Researcher: How does the starting antibody Fv sit on its target, the bacterial ribosomal silencing factor RsfS?

Target: MLDNNLVTNSEILAKKLAALIEEKKGGDVLVFDLRGLSPIADFFVIATALSDVHVKTIANHISERESPQHIEGLTAATWVLLDFIDVVVHIFSRDAREFYGLERLWGDAPRVEYG

Starting design: VH: EVQLVQSGAEVKKPGSSVKVSCKASGGTFRSSIISWVRQAPGQGLEWMGGIIIIFDTANYAQKFQGRVTITADESTSTAYMELSSLRSEDTAVYYCARMMYLTADLDSWGQGTLVTVSS VL: NFMLTQPHSVSESPGKTVTISCTRSSGSIGRKFVYWYQQRPGSAPTTVIYRDDKRPSGVPDRFSGSIDSSSNSASLTISGLKTEDEADYYCQSHGPFGIYLVFGGGTKLTVL

Computed backbone of the complex, before any changes:
């Protein structure tokens, strides 16, 4: 019913965002299902970029196609957060991703298979 | 270097509420999680809840759900913890602590606020 | 839900080595980072180990942290014990999301 459509919509959005990242050669893309684990969002999408310019390229590509409510970190672009309310995207430079260890912090969350 | 300064000690009656403030300086408030941890006399550290400033979203330990409210004001770089329906066993030192959002590393503690609940 | 269990107290002589254990009741200890805090009487806690085995600036290298997957535990080791090391020590890890903190019950270290 409406609950099924709501879950489907946020999962569809998460998969679309992952695909948009991959279109611009974002690497190590992971989608975590946070439903029942965190009130922040339904899904996290986590990706790695090669440089700050590459982070900005991916973020702009996403923003042209889906409108985030909020963006953090775009100036320095070692880490960028794009907030889509039900889905949150984190894009890291490689060094930042290894330093923060987000997969370890959320490693109990189910991974979403996508395309 | 982030410094956390908390409001002063309070003496409260059973059934009342207390609101403790935690002002951050010397760092980026918006990228923080502010956690609240209490310690009853002679007891260990007990997590009560925390707020993710970027999302303005608080999470609470099950034990305190319904009695605690955690809020923040970005314009003053201040977080608040309000505990209602106070009982004598709520007598404790209440600490705020700052965590970086992305690492969840706890890197700063407030000085603590003693709340005494007595008739 | 899980618990972190620490010995209630440990004691050792100055110059010796002590190890404080922190055992996780369910789920793997290695799936989340473990932190260690020192709390002297009347003071707020301070971090002595973060992310399993790392020392903040200013913490002496005689403090070390480790993870043992076979016993599902973390350990804080303090070598060359000094009388100023007398304090309460707490381990801490994260629940299902990093905002949730789980503290061990604490260990009183006495240096005699």

Modeller: Every structure and binding outcome here is computed, not measured. With each chain numbered sequentially, the heavy-chain loops cover target P39, I40 and a sheet bearing W79, L81 and H90. The light-chain loops meet the helical stretch around target R104 and L105.

Researcher: Heavy-chain I52 rests against target I40. With I52->W, does the binder hold on any differently?

Modeller: Yes, it is predicted to lose hold. No reliable pose emerges; tryptophan may be too bulky here. The starting design remains the template, our best so far.

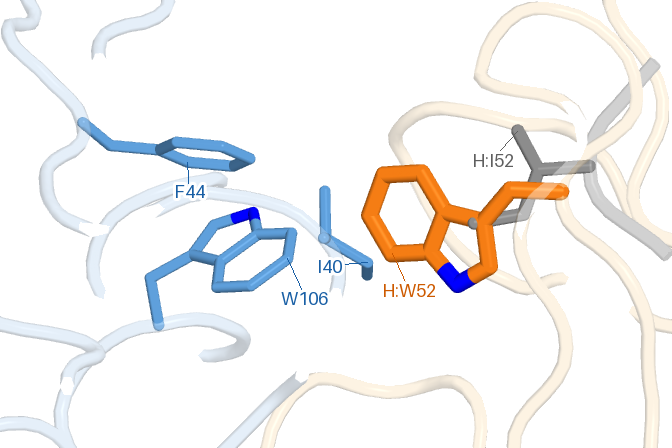
Heavy-chain I52->W near target I40, F44 and W106, with the old side chain gray, the new one orange and target residues blue. In every panel, a dashed line is a polar contact in that particular model; the text counts only contacts that most of the models share.

Researcher: Heavy-chain L102 touches target W79, F92, Y100 and L102. Light-chain K32 and H94 touch target L105, with K32 hydrogen-bonding to its backbone. Is heavy-chain L102->A with light-chain K32->M and H94->F a gain or a loss?

Modeller: A predicted loss, with no dependable pose. Alanine offers less hydrophobic surface and methionine lacks lysine's hydrogen-bond donor, but the effects cannot be separated.

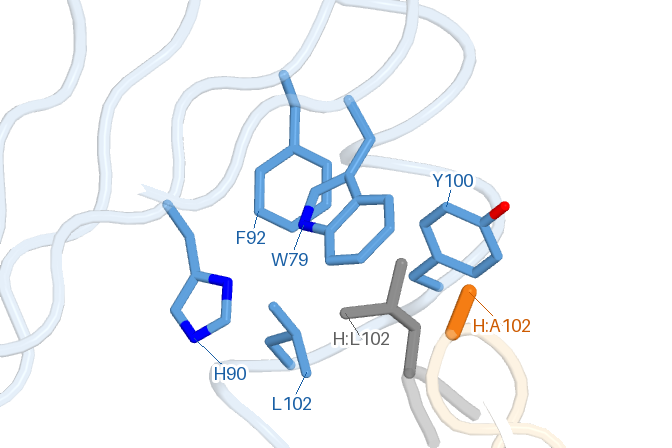
Heavy-chain L102->A, overlaid on the earlier pose, near target W79, F92 and Y100.

Researcher: Heavy-chain Y101 touches target W79 and L81 and hydrogen-bonds to H90, while light-chain F33 lies against target R104. With heavy-chain Y101->L and L102->I plus light-chain F33->E, would binding remain the same?

Modeller: No, predicted binding drops sharply, and the pose is uncertain. Losing tyrosine's hydroxyl or either aromatic ring could contribute, as could isoleucine's different branching.

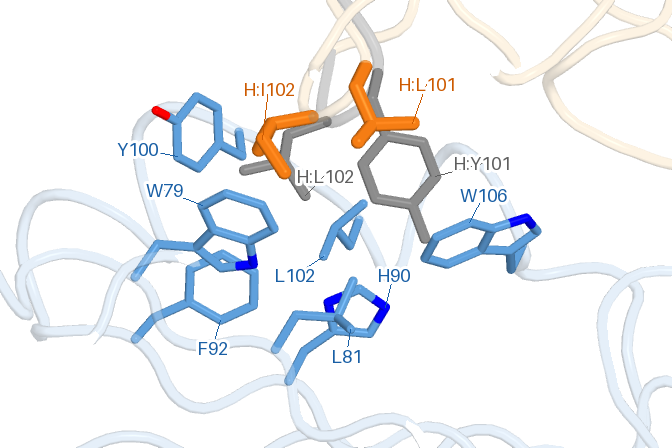
Heavy-chain Y101->L and L102->I, overlaid on the earlier pose, near target W79, H90 and F92.

Researcher: Light-chain D52 forms a salt bridge with target R104. How does light-chain D52->Q and K32->D with heavy-chain Y101->L compare with the template?

Modeller: It is expected to underperform badly. No convincing pose appears, perhaps because the salt bridge and the hydrogen bonds to target H90 and L105 are undermined together.

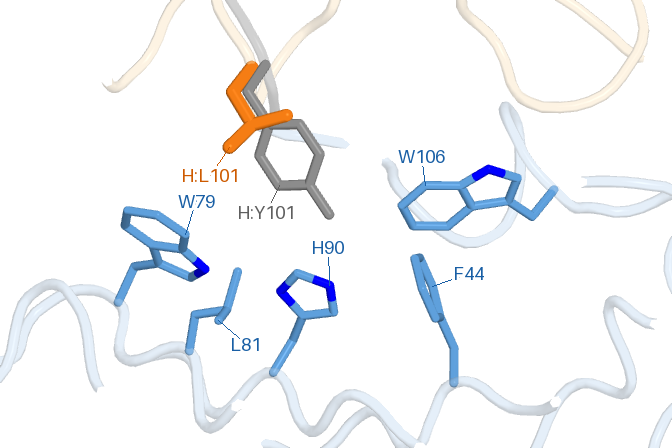
Heavy-chain Y101->L, overlaid on the earlier pose, near target W79, L81 and H90.

Researcher: Heavy-chain M99 has no consistent target contact. Does M99->S alter the binder's hold?

Modeller: Not really; predicted binding is about the same, so the template stays. Serine makes no lasting contact either, although heavy-chain R30 and I54 now lean on target H70 and L81, respectively.

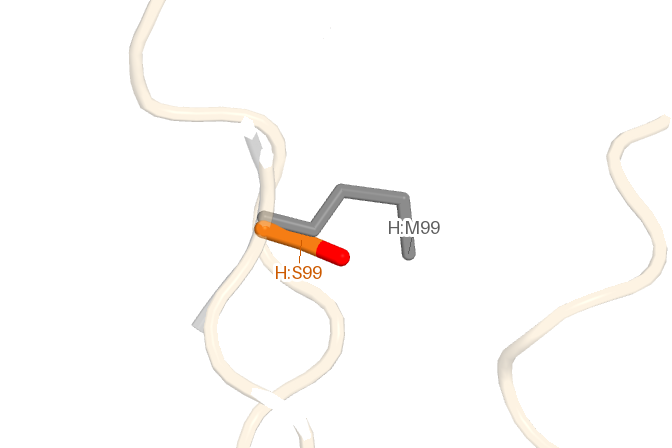
Heavy-chain M99->S, with no target residue close enough to draw.

Researcher: Heavy-chain S31 and M100 lack steady contacts, while light-chain R31 forms a salt bridge with target D108. Is heavy-chain S31->T and M100->D with light-chain R31->N a gain or a loss?

Modeller: Seemingly a gain in predicted binding, and this becomes the template. Heavy-chain T31 meets target E72, while heavy-chain D100 has no regular partner. Light-chain N31 gives up the bridge and only grazes target R104, and light-chain F97 leaves target S38. Threonine's added methyl may help packing, but no change can be credited alone.

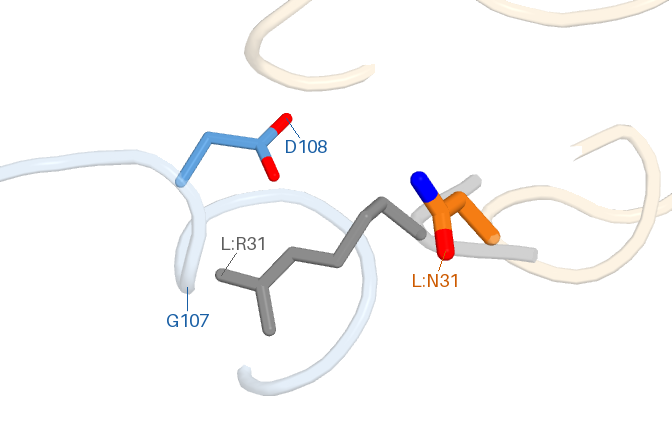
Light-chain R31->N near target G107 and D108.

Researcher: Heavy-chain Y101 still bonds to target H90, heavy-chain A104 touches target L105, and light-chain F97 contacts target L37, W106, D108 and A109. Would binding stay the same with heavy-chain Y101->I and A104->Y plus light-chain F97->I?

Modeller: No, modelled binding falls steeply, leaving no trustworthy pose. The isoleucines may be poor substitutes for aromatic rings, and tyrosine may crowd alanine's space.

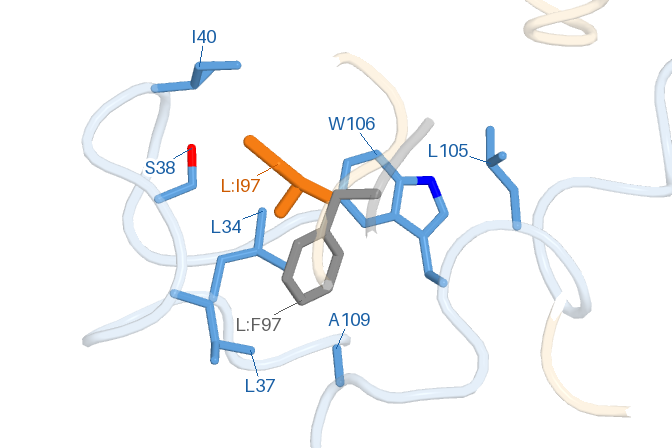
Light-chain F97->I near target L37, W106 and A109.

Researcher: Heavy-chain F55 covers target I40, L81 and V88. Heavy-chain L102 nestles against target W79, F92 and Y100, and light-chain I99 has no stable contact. Evaluate heavy-chain F55->V and L102->W with light-chain I99->M.

Modeller: It is predicted to fall far short of the template. The pose is unresolved; valine could underfill one hydrophobic site while tryptophan overfills another.

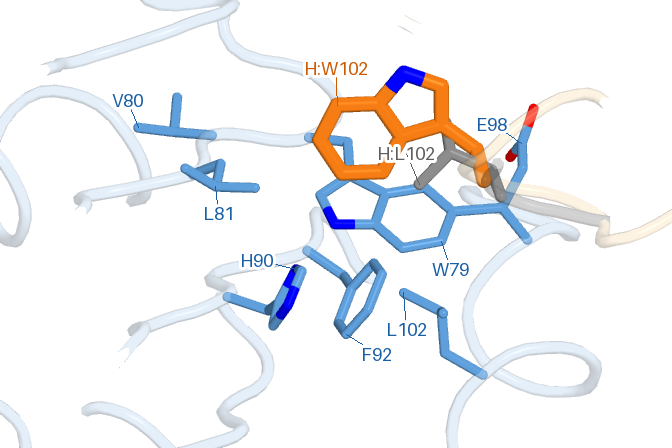
Heavy-chain L102->W near target W79, H90 and F92.

Researcher: Heavy-chain D56, M99 and L106 all lack persistent target contacts. With D56->G, M99->S and L106->F, does the binder hold on differently?

Modeller: Yes, it is predicted to hold on better, and all three enter the template. None engages the target steadily, though target W79 now touches heavy-chain I54 instead of Y101. The contacts don't explain the gain. Since M99->S alone was neutral earlier, the other changes or the combination may adjust loop shape.

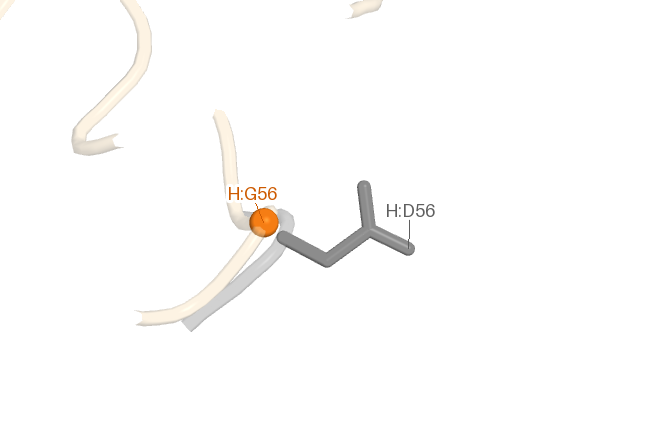
Heavy-chain D56->G, with no target residue close enough to draw.

Researcher: Light-chain L101 also has no regular target partner. Is L101->Y a gain or a loss?

Modeller: A predicted gain, so it joins the template. The tyrosine makes no steady contact, while heavy-chain I54 and Y101 lose their packing against target W79 and L102, respectively. That offers no direct explanation; better support for the loops is one possibility.

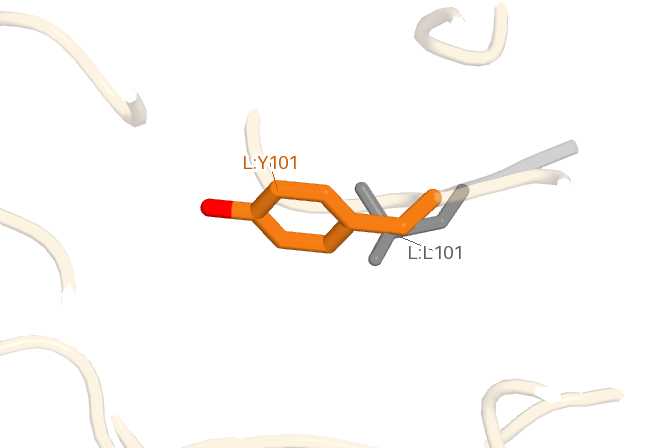
Light-chain L101->Y, with no target residue close enough to draw.

Researcher: Heavy-chain Y101 bonds to target H90, light-chain R51 hydrogen-bonds to the backbone of target F99 and Y100, and light-chain H94 touches target L105. With heavy-chain Y101->L plus light-chain R51->K and H94->Y, would binding be unchanged?

Modeller: No, it is expected to decrease greatly, with no clear pose. Leucine cannot supply the bond to target H90, and lysine keeps arginine's charge but may not span the same backbone oxygens.

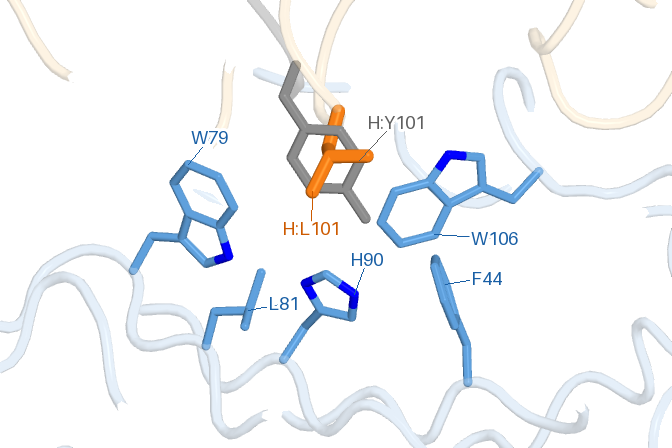
Heavy-chain Y101->L near target W79, L81 and H90.

Researcher: Light-chain K32 now bonds to the backbone of target R104 and L105 and forms a salt bridge with D108. Light-chain F33 and R51 still meet target R104 and the F99 and Y100 backbone, respectively. Evaluate light-chain K32->G, F33->Y and R51->L.

Modeller: It is predicted to underperform by a wide margin. The pose shifts, and light-chain Y33 bonds to the backbone of target Y100 and G101. However, light-chain G32 and L51 merely brush target R104 and F99, respectively. The new bonds probably cannot offset those lost with the positive side chains.

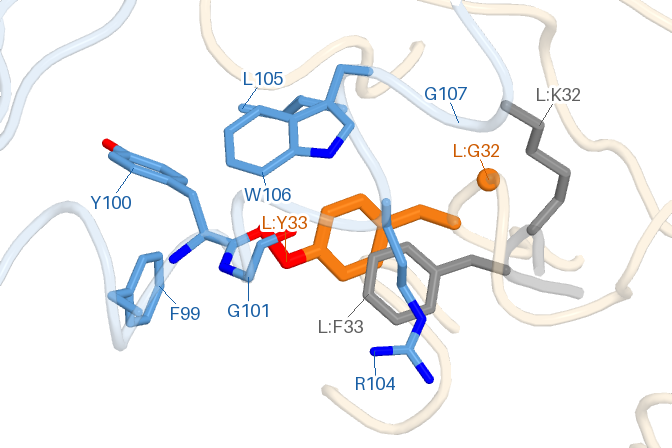
Light-chain F33->Y and K32->G near target Y100, G101, R104 and L105.

Researcher: Heavy-chain T103 touches target Y100, light-chain N31 grazes target R104, and light-chain G98 shares a backbone hydrogen bond with target L105. Does heavy-chain T103->R with light-chain N31->D and G98->M alter the hold?

Modeller: Yes, it loses much of its predicted hold. Heavy-chain R103 lies against target F99 and Y100, light-chain M98 meets target L105 and W106, and light-chain D31 still only skims target R104. But the bonds from light-chain G98 and K32 to the target backbone disappear, and heavy-chain A104 leaves target L105. Added bulk may prevent a close fit.

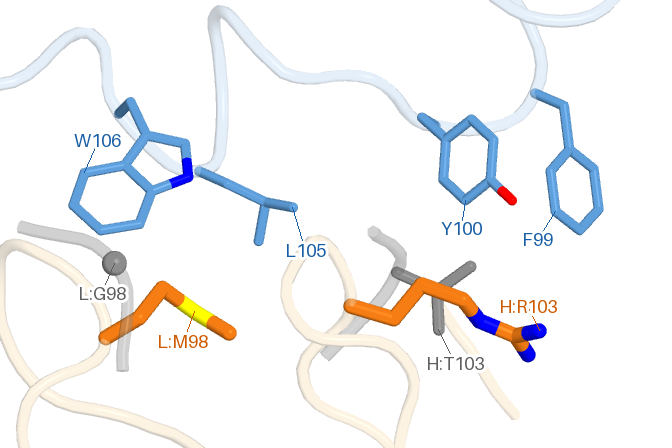
Heavy-chain T103->R and light-chain G98->M near target F99, Y100, L105 and W106.

Researcher: In the template, light-chain K32, R51 and G98 all hydrogen-bond to the target backbone. Is K32->A with R51->T and G98->I a gain or a loss?

Modeller: Seemingly a large loss of predicted binding, without a credible pose. Alanine and threonine probably cannot reach that backbone, and isoleucine may not fit where glycine does.

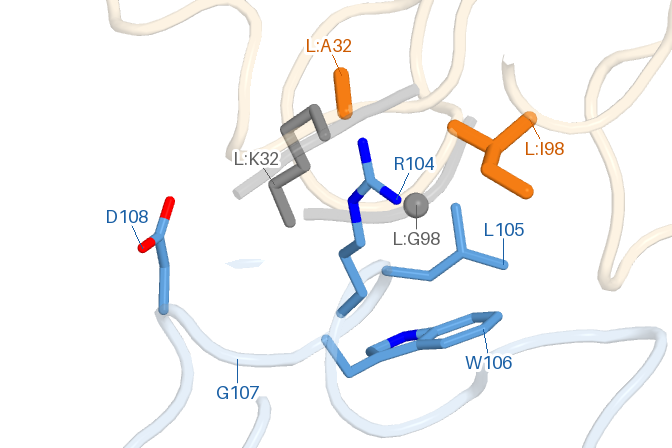
Light-chain K32->A and G98->I near target R104, L105 and D108.

Researcher: Heavy-chain I54 only lightly contacts target H70, E72, W79 and L81. How does I54->Q compare with the template?

Modeller: It is predicted to do far worse, and no firm pose emerges. Such light contacts don't account for so large a drop, though a polar amide may be costly to bury beside target W79 and L81.

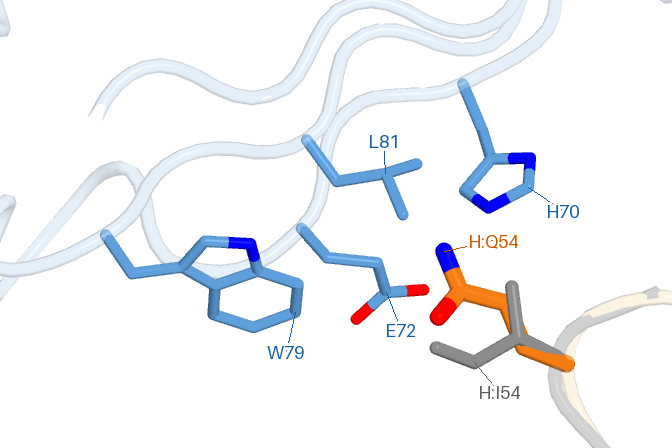
Heavy-chain I54->Q, overlaid on the earlier pose, near target H70, E72, W79 and L81.

Researcher: Which design comes out best overall?

Modeller: The one carrying heavy-chain S31->T, D56->G, M99->S, M100->D and L106->F with light-chain R31->N and L101->Y. Its predicted binding is far better than the start's, with moderate confidence in the interface.

Final design: VH: EVQLVQSGAEVKKPGSSVKVSCKASGGTFRTSIISWVRQAPGQGLEWMGGIIIIFGTANYAQKFQGRVTITADESTSTAYMELSSLRSEDTAVYYCARSDYLTADFDSWGQGTLVTVSS VL: NFMLTQPHSVSESPGKTVTISCTRSSGSIGNKFVYWYQQRPGSAPTTVIYRDDKRPSGVPDRFSGSIDSSSNSASLTISGLKTEDEADYYCQSHGPFGIYYVFGGGTKLTVL

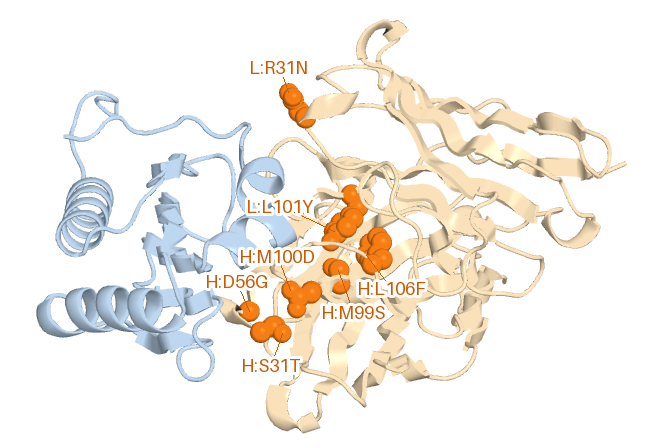
The final complex, with the target pale blue, the binder pale orange and side chains that differ from the start as orange spheres.

Researcher: What does this target want from a binder?

Modeller: The predictions favor well-fitted hydrophobic heavy-chain residues: I52 and F55 against target I40, I54 near the sheet, and L102 among target W79, F92 and Y100. They also favor heavy-chain Y101 bonding to target H90. Every design replacing it fares far worse, though always alongside other changes.

Around the helical stretch, they favor long, positive light-chain K32 and R51 reaching the target backbone, acidic light-chain D52 pairing with target R104, and small light-chain G98 beside target L105. That evidence also comes from combined changes.

Avoid tryptophan at heavy-chain 52, glutamine at heavy-chain 54, and trading bonds to the target backbone for bulk. The predicted gains come from keeping the central residues while changing positions that mostly have little direct contact.